Designing an antibody Fv against a HigB family toxin

The target is a HigB family toxin from a type II toxin-antitoxin system of Enterobacterales, and the sequence used here may be a single domain of the protein.

Target sequence: MAMRLLGRDKLEELKRYEPSSKNWIDAWSTELSLSNWKSKEEVKKHFPKVENIGDQIFLFKVDCCASYVETIIDFNRLLVFVTSVKGNDSGY

Starting Fv: VH: QVQLVQSGAEVKKPGASVKVSCKASGYTGTYLHSHWVRQAPGQGLEWMGRIVEDFGATKYAPRLQDRVTMTRDTSTSTVYMELSSLRSEDTAVYYCARGDYHDKVMRYWGQGTTVTVSS VL: DVVMTQSPLSLPVTLGQPASISCKSSQSLLFGNTKLLLNWFQQRPGQSPRRLIYEASNRSSGVPDRFSGSGSGTDFTLKISRVEAEDVGVYYCMQDYTTNPTFGQGTRLEIK

A model of the two together, with the target as the first chain:
């Protein structure tokens, strides 16, 4: 059983606003559909750059851009739910 | 329409904890994003954190993450914010504010809960 | 964190005259090529904040058309075409570009 991706409309919005993100989004979506993550450690093993920014909240960096895909991951239901697309905080 | 009703005013001593509730009615969205924002007397607005009600997923402001806990009770459409180790600087009005999946920004606001920390 | 800086901090205005409030962000709030993730809130005396503007220029439902927002990148403006007595209060900008939203320090609008 593989992860189910919800909130795809947010990803389509990102593609419209940042067309260079399309390849990353398509690859990322495909990798999710082939994954069966049971824990935070498995997510980080698969995507070493992922940031766990809160309980169940993960930021996936879009490689082309200064953008992140914010998600909630429910390991019990094998769901990845895209809640928003965000830009970076300014560095310190 | 959407109404957010918060629990009543509280007076606390330094070192205590406070738990403020925010109950929603008349909602029209799913995956509700509930924010907590506080305002010290005569000061501006400070974001404390958020909880996504359906999942219980939380993100806290770094300054407060060691002292704040946000929880929810989906059966009553209520979210809670608990702040521990209270100090006089925590005297403020505490607001809940909500959005949904399509409009995550703080569209709806509760009436505010005054928390006074005094010895 | 993105720092939001408002000016002026205090804005006395004659009833019926226009008012303008500036908000500057420490980094661009332009998401993609089209969205400016900047919001405006009004807080009347003794009341909760109320959202006026989202995405820099879109009025929230029920907000009078005398309120308008504009901006680019890091510079944003809230305008009131004709100030009414009910507009007294404090106005805040807020960015939701990053995962931690941040507010400006507020602009107090008063009738002089």
């Amino acid at each position: 059983m593989a992860m189910r991706l919800l909130g795809r409309d947010k990803l389509e919005e990102l593609k419209r606003y940042e067309p260079s993100s399309k390849n990353w989004i398509d690859a990322w979506s495909t990798e999710l559909s082939l994954s069966n993550w049971k824990s935070k450690e498995e997510v980080k093993k698969h995507f070493p750059k992922v940031e766990n920014i809160g309980d169940q909240i993960f930021l996936f960096k879009v490689d082309c851009c200064a953008s992140y895909v914010e998600t909630i991951i429910d390991f019990n239901r094998l769901l990845v739910f895209v809640t928003s697309v965000k830009g970076n905080d300014s560095g310190y | 329409q959407v109404q957010l009703v918060q629990s009543g005013a509280e007076v606390k001593k330094p070192g205590a904890s406070v738990k403020v509730s925010c109950k929603a009615s008349g909602y029209t969205g799913t995956y509700l994003h509930s924010h907590w924002v506080r305002q010290a007397p005569g000061q501006g607005l400070e974001w404390m954190g958020r909880i996504v009600e359906d999942f219980g997923a939380t993100k806290y402001a770094p300054r407060l993450q060691d002292r704040v806990t946000m929880t929810r009770d989906t059966s009553t459409s209520t979210v809670y914010m608990e702040l521990s180790s209270l100090r006089s600087e925590d005297t403020a009005v505490y607001y809940c504010a909500r959005g949904d999946y399509h409009d995550k920004v703080m569209r709806y606001w509760g009436q505010g809960t005054t928390v006074t920390v005094s010895s | 964190d993105v720092v939001m800086t408002q000016s002026p901090l205090s804005l006395p205005v004659t009833l019926g005259q226009p008012a303008s409030i500036s908000c500057k962000s420490s980094q661009s709030l332009l998401f993609g090529n089209t969205k400016l993730l900047l919001n405006w809130f009004q807080q009347r005396p003794g009341q909760s904040p109320r959202r006026l503007i989202y995405e820099a220029s879109n009025r929230s439902s029920g907000v009078p058309d005398r309120f308008s927002g504009s901006g680019s990148g890091t510079d944003f403006t809230l305008k009131i075409s004709r100030v009414e007595a009910e507009d007294v209060g404090v106005y805040y900008c807020m960015q939701d570009y990053t995962t931690n939203p941040t507010f400006g320090q507020g602009t107090r609008l008063e009738i002089k």

The site includes a helical stretch of the target (D9, K10, E13, Y17), a largely hydrophobic surface of strands (I53, I57, L59, I72, F81, V85, with charged E70 and K86), and the loop from G87 to S90. Antibody residues are marked heavy or light and numbered sequentially along each chain.

The mutants form a ranked series, each compared with the template, meaning the best design so far. All structures and outcomes are computed, and none has been checked by experiment.

1. What does light F31L do in CDR-L1? Prediction: The mutant binds much more tightly and becomes the template. Phenylalanine rests against target V85 and K86. Leucine keeps both contacts and adds target Y17, which light N33 now also meets. The smaller, branched side chain may let the loop settle between helix and strand.

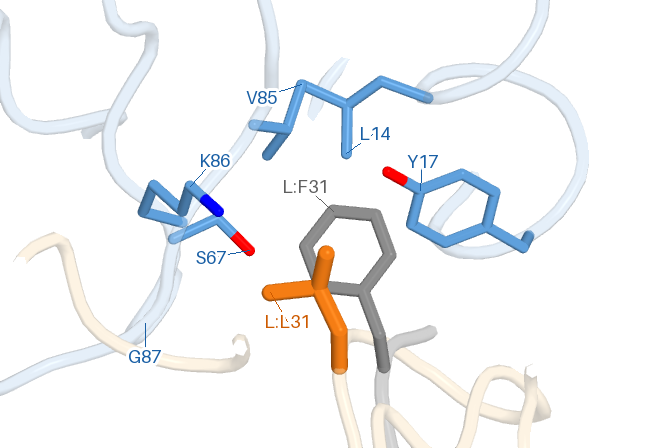
Light F31L, with the old side chain in gray, the new one in orange, and target residues including Y17, V85 and K86 in blue. Here and below, any dashes link polar atoms that lie close in one sampled model; the description keeps to bonds found in a majority of the models.

2. How does heavy R50A affect CDR-H2? Prediction: Binding is about the same, and the template stays. Arginine forms a salt bridge with target E70, whereas alanine makes no lasting contact. Heavy K59 shifts from target I53 to I57 and pairs with E70 instead, which may compensate, although the backbone hydrogen bond from heavy T58 to target D55 also goes.

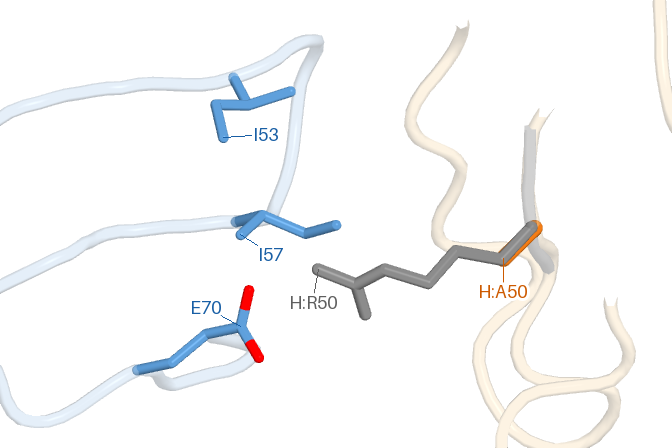
Heavy R50A near target I53, I57 and E70.

3. What follows from a large ring, light L31W? Prediction: Binding is far weaker, so leucine stays. Tryptophan still meets target V85 and K86 but trades Y17 for L14, and light Q27 loses its hydrogen bonds to the backbone of target N88 and S90. The bulk probably displaces CDR-L1.

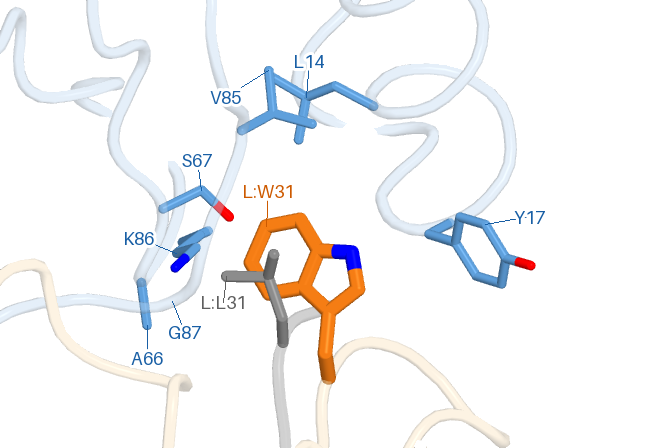
Light L31W among target L14, Y17, V85 and K86.

4. What happens with light Y97T in CDR-L3? Prediction: This mutant binds much more weakly and is set aside. Tyrosine lies against target G87, and their backbones share a hydrogen bond. With threonine, the antibody cannot be placed reliably on the target. A broad ring may cover the exposed glycine backbone in a way that a short side chain cannot.

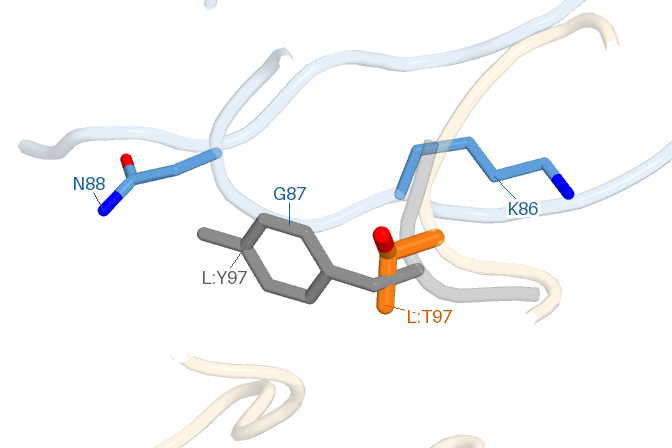
Light Y97T beside target K86, G87 and N88.

5. Does light N33K change anything in CDR-L1? Prediction: It binds more tightly and is carried forward. Like asparagine, lysine contacts target Y17 and forms a backbone hydrogen bond with it, while light Q27 gains a contact with target D89. The positive charge might suit nearby target E18, but no salt bridge appears and the cause is uncertain.

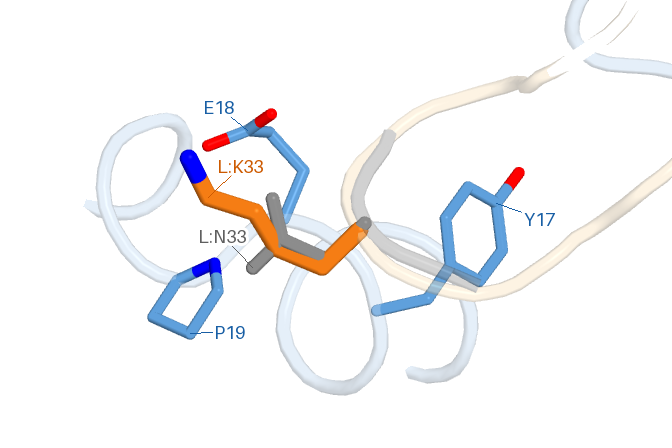
Light N33K beside target Y17, E18 and P19.

6. What is the joint effect of heavy K104P + light L31M + light L37M + light P101D? Prediction: Binding tightens, and all four enter the template. In CDR-H3, proline gives up lysine's contacts with target T83 and S84 and only grazes K10. Light M31 keeps leucine's partners, target Y17, S67, V85 and K86, and light 37 still only brushes V85. Light D101 in CDR-L3 just reaches target K86, where proline had no stable contact, and might offset the positive charge of heavy R50, now close to that lysine. No single substitution can be credited.

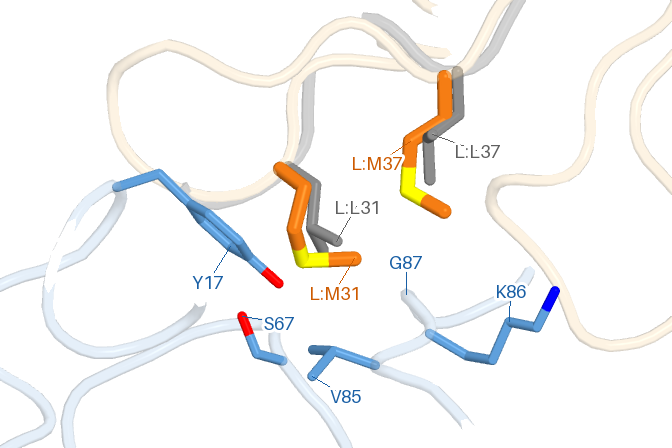
Light L31M + light L37M near target Y17, S67, V85 and K86.

7. How does heavy Y31I fare in CDR-H1? Prediction: Binding is essentially unchanged, and tyrosine stays. Both side chains lean on target F81, suggesting that this contact does not need an aromatic partner.

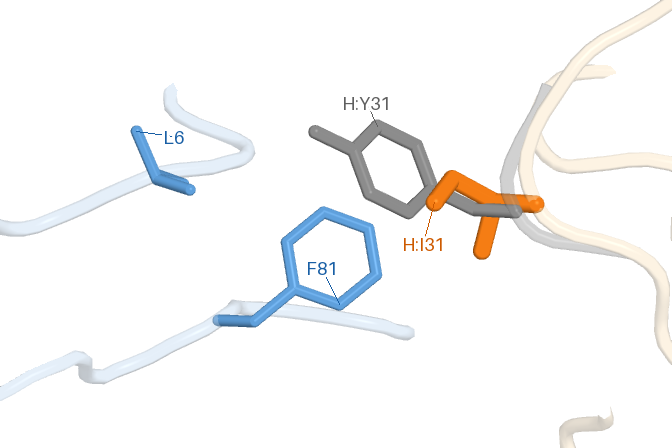
Heavy Y31I near target L6 and F81.

8. What about a negative charge next door, heavy T30E? Prediction: The mutant binds about as well as the template and is not adopted. Neither threonine nor glutamate holds a target contact, which likely explains the indifference.

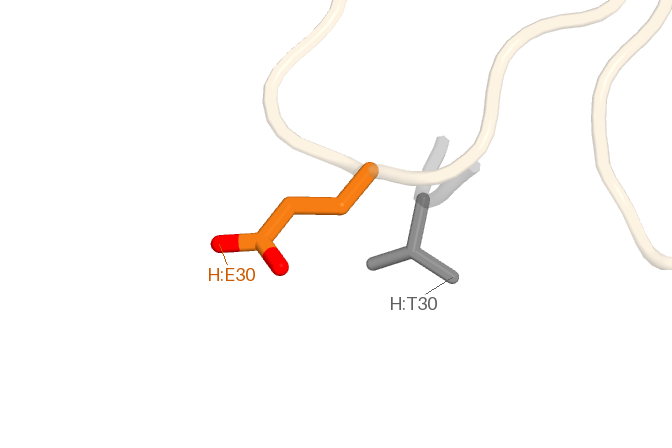
Heavy T30E, with no target residue close enough to draw.

9. What comes of heavy V52S + light K33E + light M37Y + light T99Q? Prediction: Binding is much weaker, and none is kept. In the template, heavy V52 meets target I72, light K33 meets Y17, light M37 skims V85, and light T99 nestles against I53, L59 and K86. The mutant has no dependable bound arrangement. Lost hydrophobic contact, charge reversal or crowding could each contribute, but their effects cannot be separated.

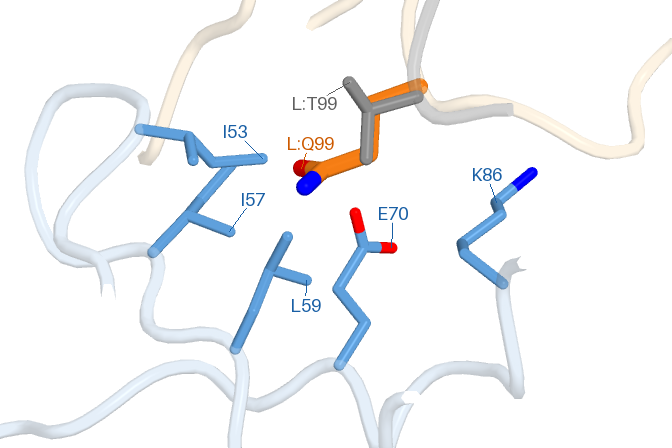
Light T99Q, laid onto the template's pose, near target I53, L59 and K86.

10. What does light K35V do in CDR-L1? Prediction: It binds more weakly, so lysine remains. Both residues touch target Y17, but light M31 loses target S67 while light K33 gains E18. Lysine's reach and charge may suit this helix, since it pairs with target E13 in the starting design, though not in the template.

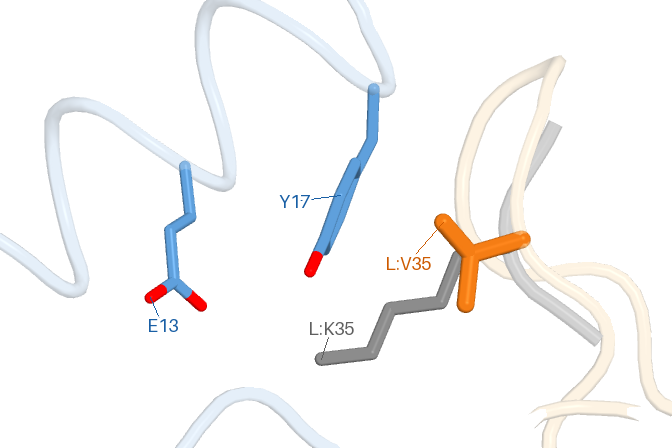
Light K35V beside target E13 and Y17.

11. How does CDR-L3 respond to light Y97D? Prediction: Binding weakens, and tyrosine stays. Aspartate preserves the backbone hydrogen bond with target G87 but no longer packs against it, and contacts with target Q56, S67 and D89 disappear elsewhere. Together with the threonine mutant, this suggests that the ring matters beyond the backbone bond.

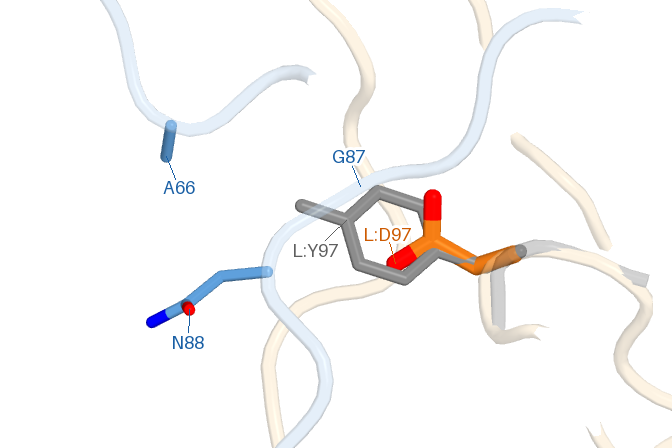
Light Y97D near target A66, G87 and N88.

12. What is the effect of heavy V52P in CDR-H2? Prediction: The mutant binds far more weakly and is dropped. Valine makes a hydrophobic contact with target I72, and with proline no trustworthy complex emerges. Proline restricts the backbone and removes an amide hydrogen, so it may distort the loop carrying heavy F55 and A57, which also meet I72.

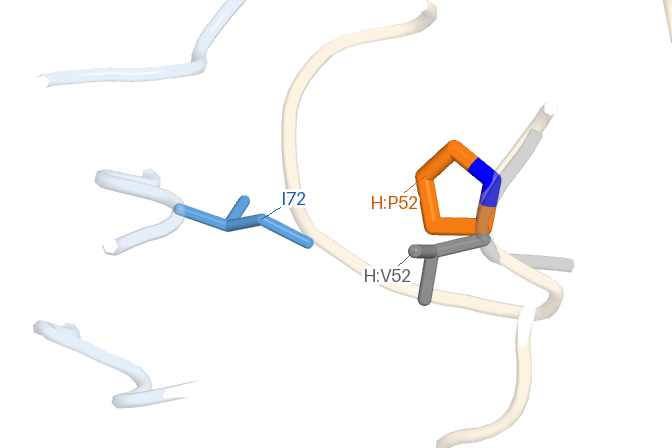
Heavy V52P, laid onto the template's pose, beside target I72.

13. Does removing a charge with heavy K59Q matter? Prediction: Binding holds level, and the template is unchanged. Glutamine lies against target I53 as lysine does, so the carbon stem of the side chain seems sufficient. Heavy R50 is no longer close to target K86, with no evident benefit.

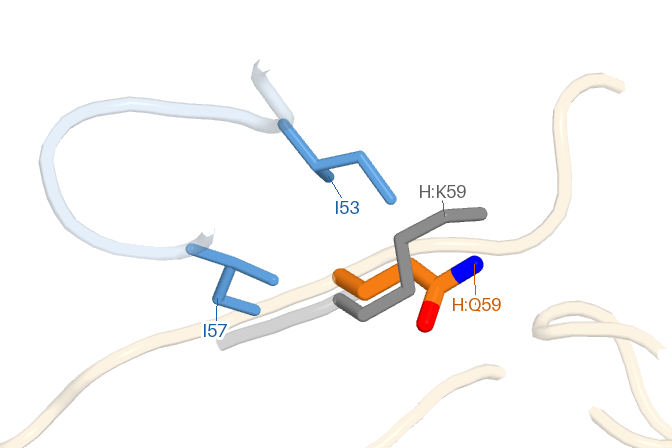
Heavy K59Q near target I53 and I57.

14. What does a larger ring, heavy Y31W, bring? Prediction: There is no appreciable change in binding, and tyrosine remains. Tryptophan loses the contact with target F81 and settles on no other. With three side chains faring alike, this position appears to contribute little.

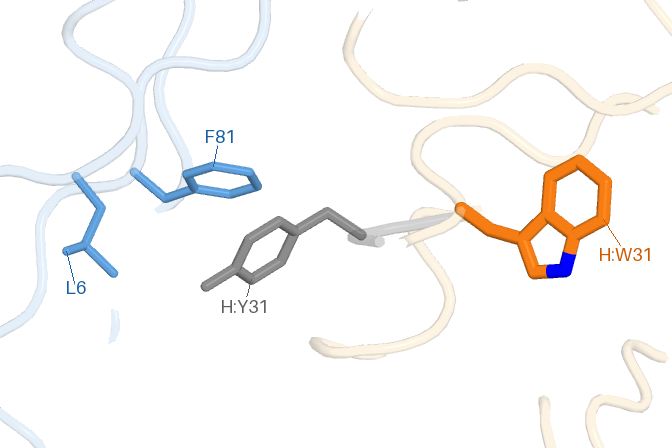
Heavy Y31W near target L6 and F81.

15. How do heavy H102F + heavy R107E + light M31F + light T34G act together? Prediction: Binding is comparable, and none is carried forward. Before and after, heavy 102 only grazes target D9 and K10, heavy 107 has no stable contact, and light 34 brushes Y17. Light F31 keeps methionine's partners and adds target L14. Light K35 gains a salt bridge with target E13, and heavy F55 and Y101 gain hydrogen bonds with target Q56 and K10, respectively. Phenylalanine thus returns without a net cost, so its effect may depend on its neighbours or be masked by the other substitutions.

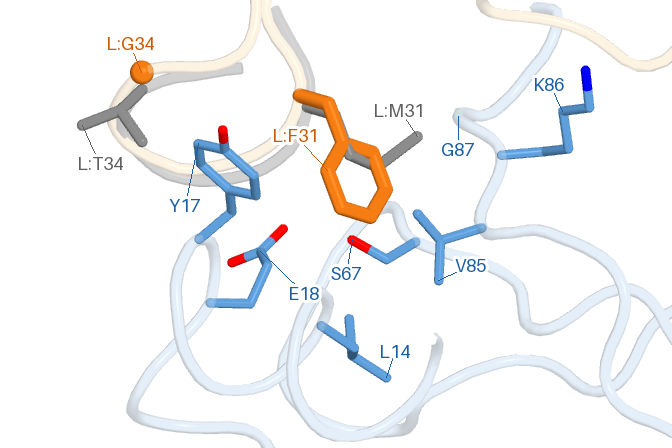
Light M31F + light T34G among target L14, Y17, V85 and K86.

16. What happens when heavy D54E lengthens an acid in CDR-H2? Prediction: Binding stays about the same, and aspartate is retained. Aspartate has no persistent contact, and glutamate only just reaches target R77, probably too loosely for the opposite charges to help.

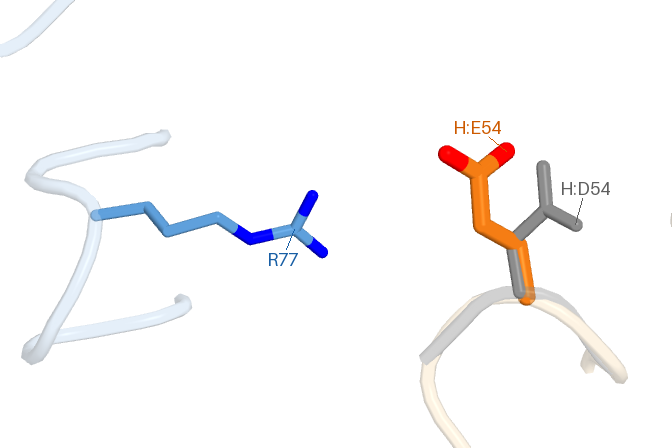
Heavy D54E near target R77.

The best design overall is mutant 6, which is predicted to bind much more tightly than the start and has a confidently modelled interface. It differs from the start by heavy K104P + light F31M + light N33K + light L37M + light P101D.

Final Fv: VH: QVQLVQSGAEVKKPGASVKVSCKASGYTGTYLHSHWVRQAPGQGLEWMGRIVEDFGATKYAPRLQDRVTMTRDTSTSTVYMELSSLRSEDTAVYYCARGDYHDPVMRYWGQGTTVTVSS VL: DVVMTQSPLSLPVTLGQPASISCKSSQSLLMGKTKLMLNWFQQRPGQSPRRLIYEASNRSSGVPDRFSGSGSGTDFTLKISRVEAEDVGVYYCMQDYTTNDTFGQGTRLEIK

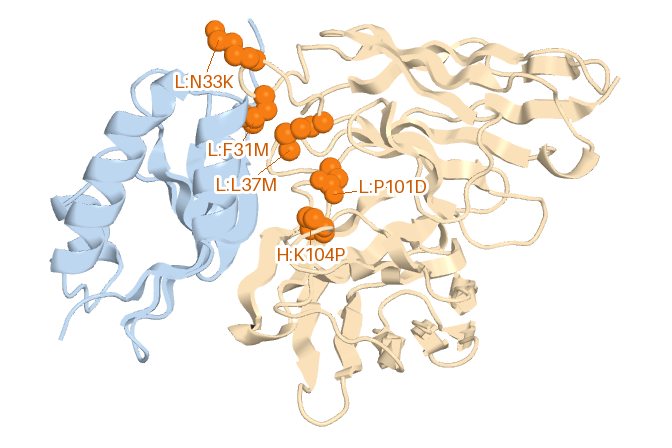
The final complex, with the target in pale blue, the antibody in pale orange, and side chains that differ from the start as orange spheres.

What does this target want from a binder? At light 31, between target Y17, V85 and K86, the predictions favor a medium-sized hydrophobic side chain. Leucine has the direct evidence, while methionine succeeds as part of a group. They also favor lysines at light 33 and 35 beside target Y17, tyrosine at light 97 over target G87, and valine at heavy 52 against target I72.

The modelled interface also rests on heavy F55 against target I72 and F81, heavy Y101 against target G7, D9, K10 and F81, and light T99 against target I53, L59 and K86, though none is varied alone. Heavy 30, 31, 50, 54 and 59 tolerate the substitutions tried without gaining from them. The predictions argue against tryptophan at light 31, valine at light 35, threonine or aspartate at light 97, and proline at heavy 52.